# A nanobody against ribosome-binding factor A

The binder covered two neighbouring patches of ribosome-binding factor A from Candidatus Niyogibacteria. One was an acidic helix end running into a short loop, and the other was a helical face that mixed charged and hydrophobic side chains. All structures and all changes in binding came from computation, not from experiment.

Target sequence: MANAKRSERAQTLILKLAADFIERDINPKETVTTVTRVELSPGMKEARVFISVWPDSREPEVLGLLKEAKRDFYEYMKKNFKIKYMPVFDFKADGGERARQKIEEILKNSK

Starting nanobody, 123 residues: QVQLVETGGGLVQAGGSLRLSCAASGSISNIKGMGWFRQAPGKEREFVATILWSLSYIYYADSVKGRFTISRDNGKNMVYLQMHSLKPEDTAIYYCAASKRYKYDPASAYDYWGQGTQVTVSS

Predicted complex (target, then binder):
Amino acid sequence: MANAKRSERAQTLILKLAADFIERDINPKETVTTVTRVELSPGMKEARVFISVWPDSREPEVLGLLKEAKRDFYEYMKKNFKIKYMPVFDFKADGGERARQKIEEILKNSK
Amino acid sequence: QVQLVETGGGLVQAGGSLRLSCAASGSISNIKGMGWFRQAPGKEREFVATILWSLSYIYYADSVKGRFTISRDNGKNMVYLQMHSLKPEDTAIYYCAASKRYKYDPASAYDYWGQGTQVTVSS
């Protein structure tokens, strides 16, 4: 119970900080990038930050920018996420979110 | 500390062409992109074009798409703005700018600025 609550609070804070970083330093013109969820490994050694990009054609661009900016993001997190041992961060496309949006588009067009 | 020097401004007739150059010097290793902004009298500085340095992504304002081309040399410290089909409304001071960020269209995203070069398009 206590470990699950601590993990949820860390995930929420990482999500907020990553969203702030992306909005300030990454987002290209006419794109919307949303951080949809964060997965933490046991002991918070690794953190996966999942994103969804609209339009989806711009997603490889945003992931490429984030890959280039991994060092800058780490330094940003060191300043803003108060933890003794920082997780290794990785950015991933949220395939589940993209599938849900595609299903919504199919249903919309069928009406 | 980064210094940006623009050259190539001047007077040109409508329909004409002009090429602006920007040389960057100093501590340029952290620059993610360089671009051009312009400011007409009585107006706010507006985005024109940017090239992201390491990824070569290129962005244009809608008002210049198809007429202006941004490019860089292989030495990585020169950026050019080739302007074609110039119109009187393109008259402005053109500023070279450099950013340590990947975000490219608001002027607030740019950390270094040149002194500007005047472009005047006569009708």

Residues were numbered sequentially along each chain, without an antibody numbering scheme. Every mutation was made in the nanobody, and each mutant was compared with the template, meaning the best design up to that point.

## CDR1 and CDR2 on the helical face

The CDR1 mutation p.Lys32Arg was predicted to improve binding, and the mutant became the template. Both lysine and arginine formed a salt bridge with target Asp72, but arginine's broader charged group may have seated the loops better. Binder Ser54 and Leu55 gained backbone hydrogen bonds to target Glu68, although some contacts with target Glu61 and Leu65 were lost.

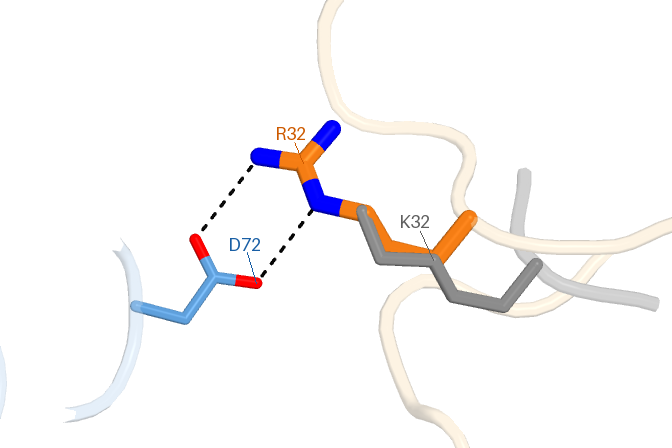
The p.Lys32Arg site beside target Asp72, with the old side chain gray, the new one orange and target residues blue. In every panel, a dashed line is a polar contact in that particular model; some don't hold up in repeat predictions, and the text doesn't count them.

In CDR2, p.Leu55Ser ranked worse. Leucine had packed against target Glu68 and hydrogen-bonded to it through the backbone, whereas serine made no lasting contact. Binder Ser54 also lost its backbone bond, suggesting that leucine's bulk helped hold the loop against the helix.

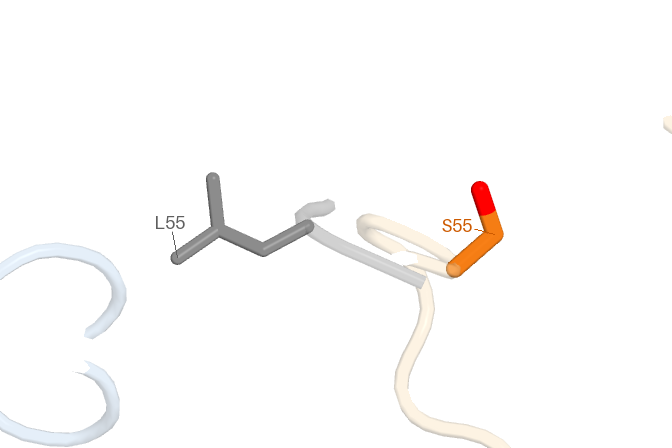
The p.Leu55Ser site, with the old binder laid onto the new pose and no target residue near enough to draw.

## CDR3 at the helix end and loop

Predicted affinity decreased with p.Tyr104Trp. Tyrosine had rested on target Pro28 and hydrogen-bonded to target Arg58 and Glu61. Tryptophan lay against Pro28 and Lys29 without those bonds, and binder Ser54 and Leu55 lost their backbone bonds to Glu68. The larger ring may have shifted the whole binder.

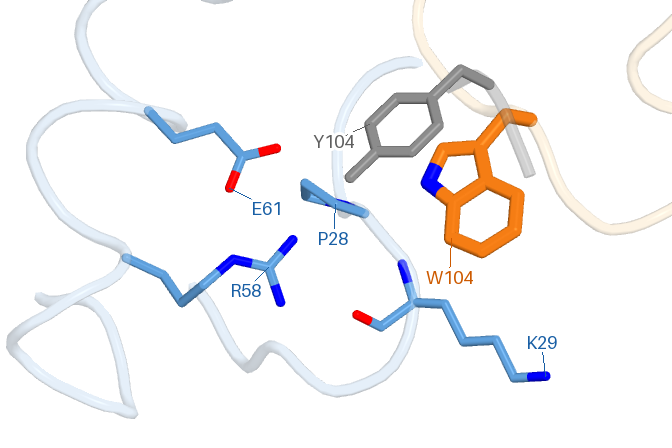
The p.Tyr104Trp site with target Pro28, Lys29, Arg58 and Glu61.

The p.Lys103His mutant scored far below the template and could not be placed confidently on the target. Lysine had hydrogen-bonded to the backbone of target Glu23, paired backbone to backbone with Asp25, and lain along Asp25, Ile26 and Asn27. Histidine, shorter and mostly neutral, probably could not cap the helix end in the same way.

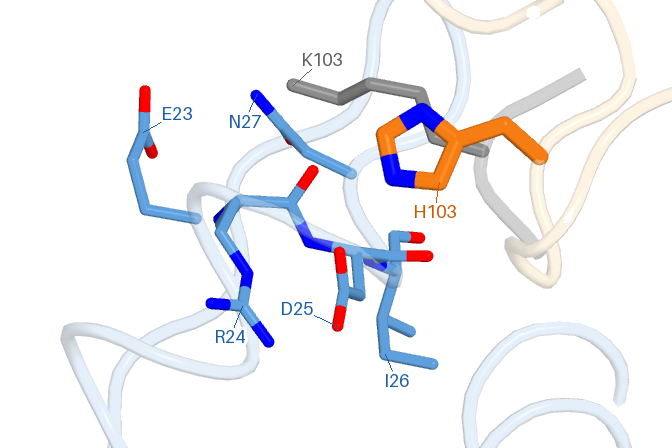
The p.Lys103His site with target residues Glu23 to Asn27.

For p.Arg101Asp, the predicted effect was strongly negative. Arginine had packed against target Asp25, and the mutant had no reliable binding pose. Placing a negative charge beside that aspartate plausibly replaced attraction with repulsion.

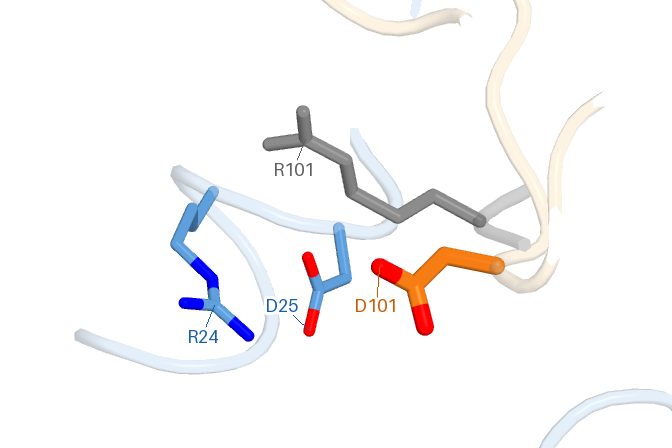
The p.Arg101Asp variant laid onto the earlier design's pose, with target Arg24 and Asp25.

Next, p.Asp105Glu was predicted to impair binding. Glutamate still touched target Lys29 but lost aspartate's hydrogen bond to its backbone, and binder Ser54 and Leu55 lost their backbone bonds to target Glu68. As the charge was unchanged, the extra methylene probably misplaced the carboxylate.

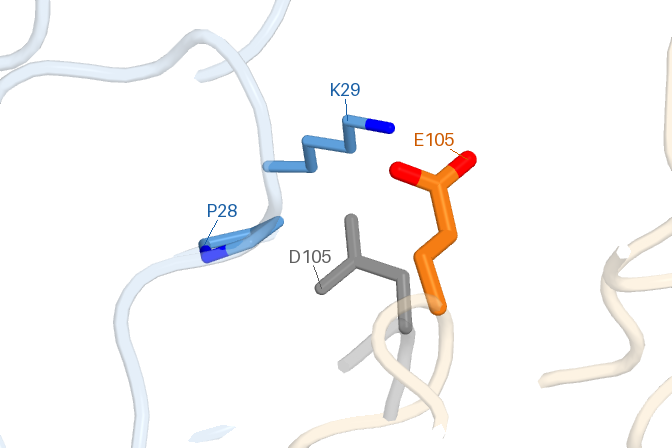
The p.Asp105Glu site with target Pro28 and Lys29.

## CDR2 and the edge of CDR3

The CDR2 mutant p.Tyr57Phe ranked worse than the template. Tyrosine had no persistent target contact in that template, while phenylalanine, lacking the hydroxyl, settled against target Glu61, Gly64 and Leu65. The added packing did not explain the outcome.

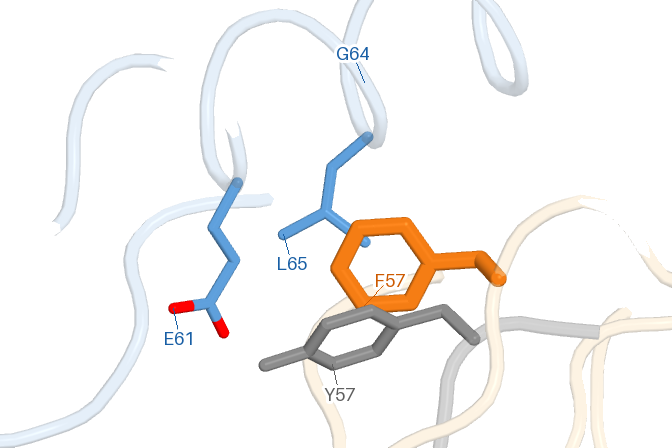
The p.Tyr57Phe site with target Glu61, Gly64 and Leu65.

With p.Arg101Gln in CDR3, predicted affinity fell sharply. No dependable pose emerged to replace the one in which arginine lay against target Asp25. Since neutral glutamine fared as poorly as aspartate, repulsion alone could not account for both results. Arginine's positive charge or long reach seemed to be needed.

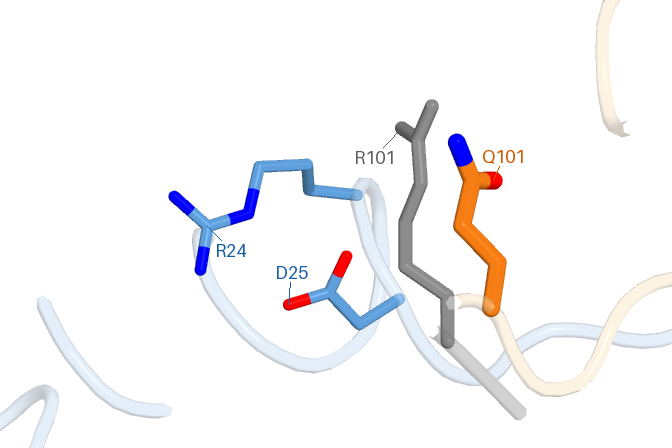
The p.Arg101Gln site with target Arg24 and Asp25.

Back in CDR2, p.Ser54Gly had a negative predicted effect. Serine had packed on target Glu68 and bonded to it through the backbone, but glycine only grazed it. Binder Leu55 lost its bond to Glu68, and binder Tyr102 let go of target Asp72 while gaining contact with Leu65. Glycine's flexibility may have loosened the loop.

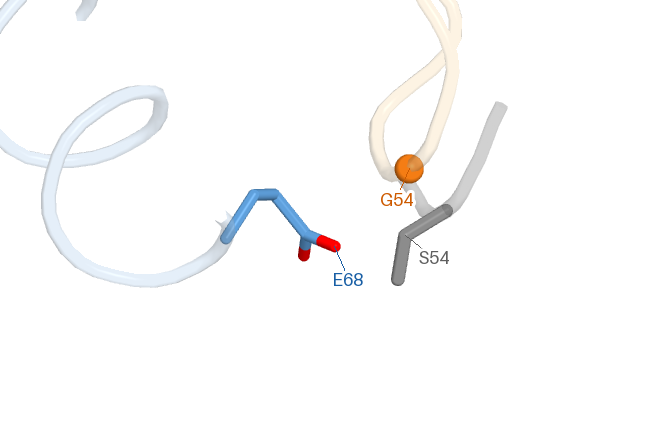
The p.Ser54Gly site with target Glu68.

The p.Leu52Tyr mutant scored above the template and replaced it, keeping Arg32. Leucine had hardly reached target Leu65, whereas tyrosine packed on both Leu65 and Glu68. Binder Tyr59 also gained hydrogen bonds to the backbone of target Glu61 and Leu65. The aromatic ring apparently filled a gap between CDR2 and the helix.

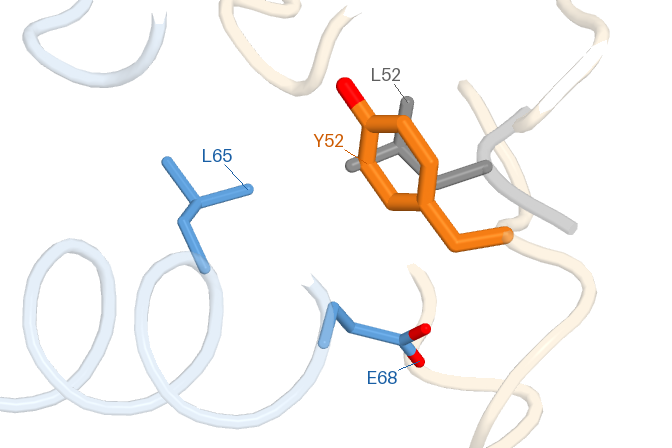
The p.Leu52Tyr site with target Leu65 and Glu68.

## CDR2 and CDR3 across both patches

The CDR3 mutation p.Lys103Arg ranked worse. Arginine preserved lysine's hydrogen bonds to the backbone of target Glu23 and Arg24, but lost the backbone pairing with Asp25 and the contact with Asn27. A new salt bridge from binder Asp105 to target Arg58 did not make up the difference. The site seemed to select for shape as well as charge.

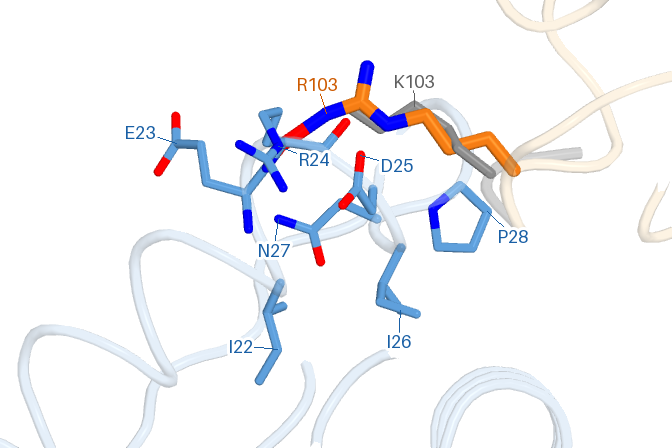
The p.Lys103Arg site with target residues Ile22 to Pro28.

Retried on the template containing Tyr52, p.Leu55Ser was predicted to impair binding severely. Serine kept the backbone bond to target Glu68 and added another hydrogen bond, but gave up leucine's packing on Lys67 and Glu68. Binder Ser56 and Tyr57 also lost their backbone bonds to Glu68. A small polar group was apparently a poor substitute for hydrophobic bulk.

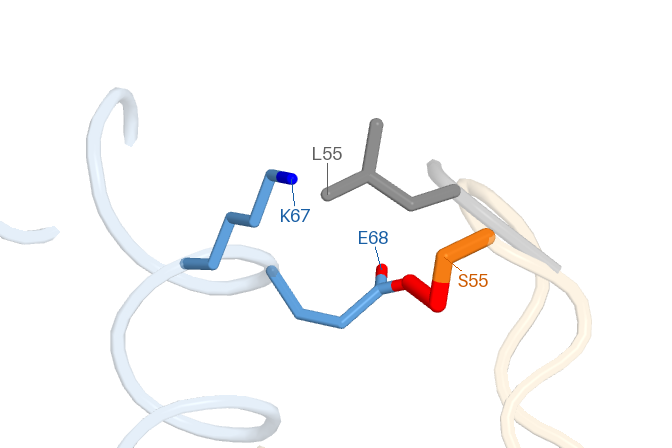
The p.Leu55Ser site with target Lys67 and Glu68.

Predicted affinity increased greatly with p.Tyr104Ile, which joined Arg32 and Tyr52 in the template. Tyrosine had touched target Pro28 and Leu65 and hydrogen-bonded to Arg58 and Glu61, whereas isoleucine simply packed on Glu61 and Leu65. Binder Asp105 gained a salt bridge with target Arg58, and binder Tyr102 gained contact with Leu65, though binder Tyr59 and Tyr102 lost hydrogen bonds to the helix backbone. Together with the tryptophan result, this suggested that a compact hydrophobic side chain fitted better than a large ring.

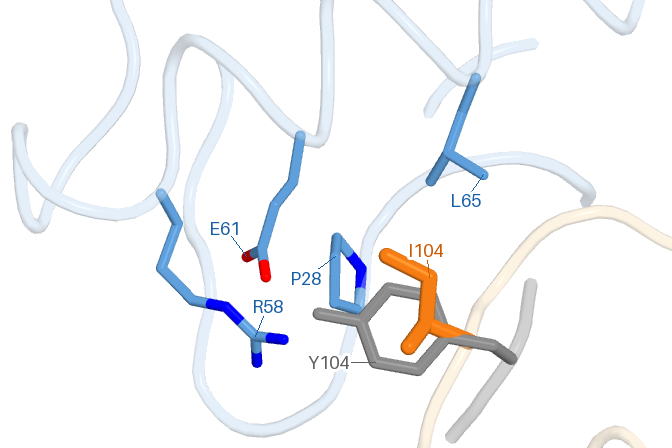
The p.Tyr104Ile site with target Pro28, Arg58, Glu61 and Leu65.

On this template, p.Lys103Arg ranked far worse. Lysine had bonded to the backbone of target Glu23 and run along Asp25, Ile26 and Asn27, but the arginine mutant had no trustworthy pose. As with histidine, a bulkier end group probably suited this niche less well than lysine's slender amine.

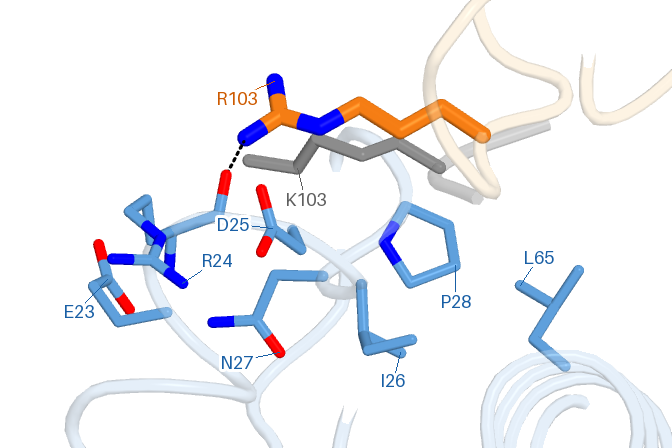
The p.Lys103Arg site with target residues Glu23 to Pro28 and Leu65.

Combined with Ile104, p.Leu55Ser scored far below the template. Leucine had again covered target Lys67 and Glu68 and made its backbone bond to Glu68, and without it the binder's placement became uncertain. Serine had ranked worse in each background, consistent with leucine anchoring CDR2.

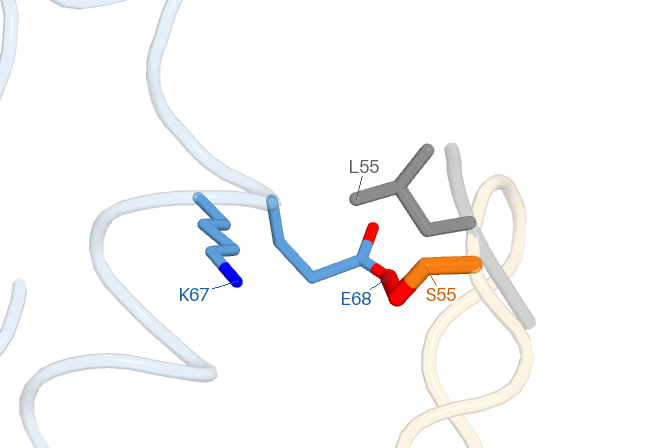
The p.Leu55Ser site in the Ile104 background, with target Lys67 and Glu68.

The reversion p.Tyr52Leu had a large negative predicted effect. Tyrosine's packing on target Leu65 and Glu68 shrank to a glancing contact with Leu65. Binder Ser54 traded its packing and backbone bond to Glu68 for a different hydrogen bond, and binder Arg32 lost packing on target Asp72. The ring therefore seemed to support its neighbours as well as fill space.

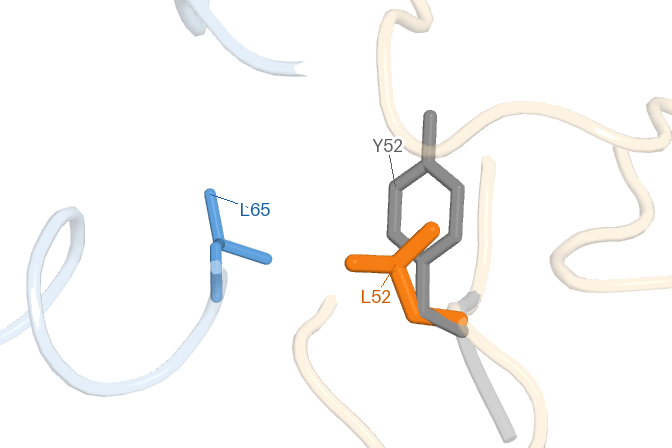
The p.Tyr52Leu site with target Leu65, the old binder laid onto the new pose.

## The interface as a whole

The best design carried p.Lys32Arg, p.Leu52Tyr and p.Tyr104Ile. It ranked far better than the starting nanobody, and its interface was predicted with confidence.

Final sequence: QVQLVETGGGLVQAGGSLRLSCAASGSISNIRGMGWFRQAPGKEREFVATIYWSLSYIYYADSVKGRFTISRDNGKNMVYLQMHSLKPEDTAIYYCAASKRYKIDPASAYDYWGQGTQVTVSS

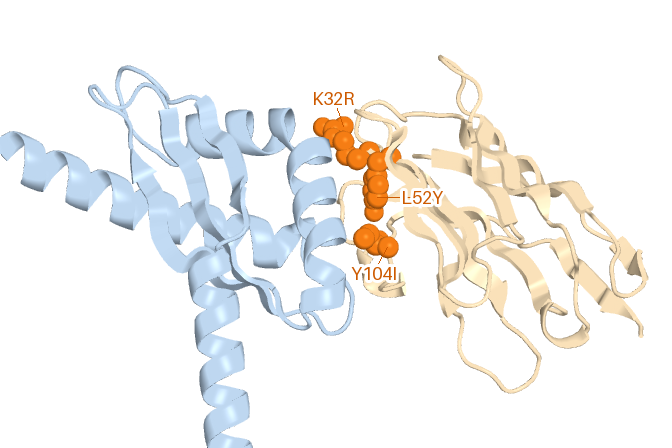
The whole final complex, with the target pale blue, the binder pale orange and side chains that differ from the start as orange spheres.

On the helical face, the predictions favored binder Arg32 against target Asp72, an aromatic Tyr52 over target Leu65 and Glu68, and a hydrophobic Leu55 on target Lys67 and Glu68. Binder residues Ser54 to Tyr57 held Glu68 through backbone hydrogen bonds. Binder Tyr102, which was never mutated, spanned both patches.

In CDR3, the predictions favored a long, positive Arg101 beside target Asp25 and a slender Lys103 at the helix end. They also preferred a compact, hydrophobic Ile104 on target Glu61 and Leu65, and a short, acidic Asp105 reaching target Arg58 and the Lys29 backbone.

The changes to avoid, by these predictions, were shrinking binder positions 52, 54 or 55, removing the hydroxyl at 57, making 101 neutral or acidic, replacing Lys103 even with arginine, placing a large ring at 104, and lengthening Asp105.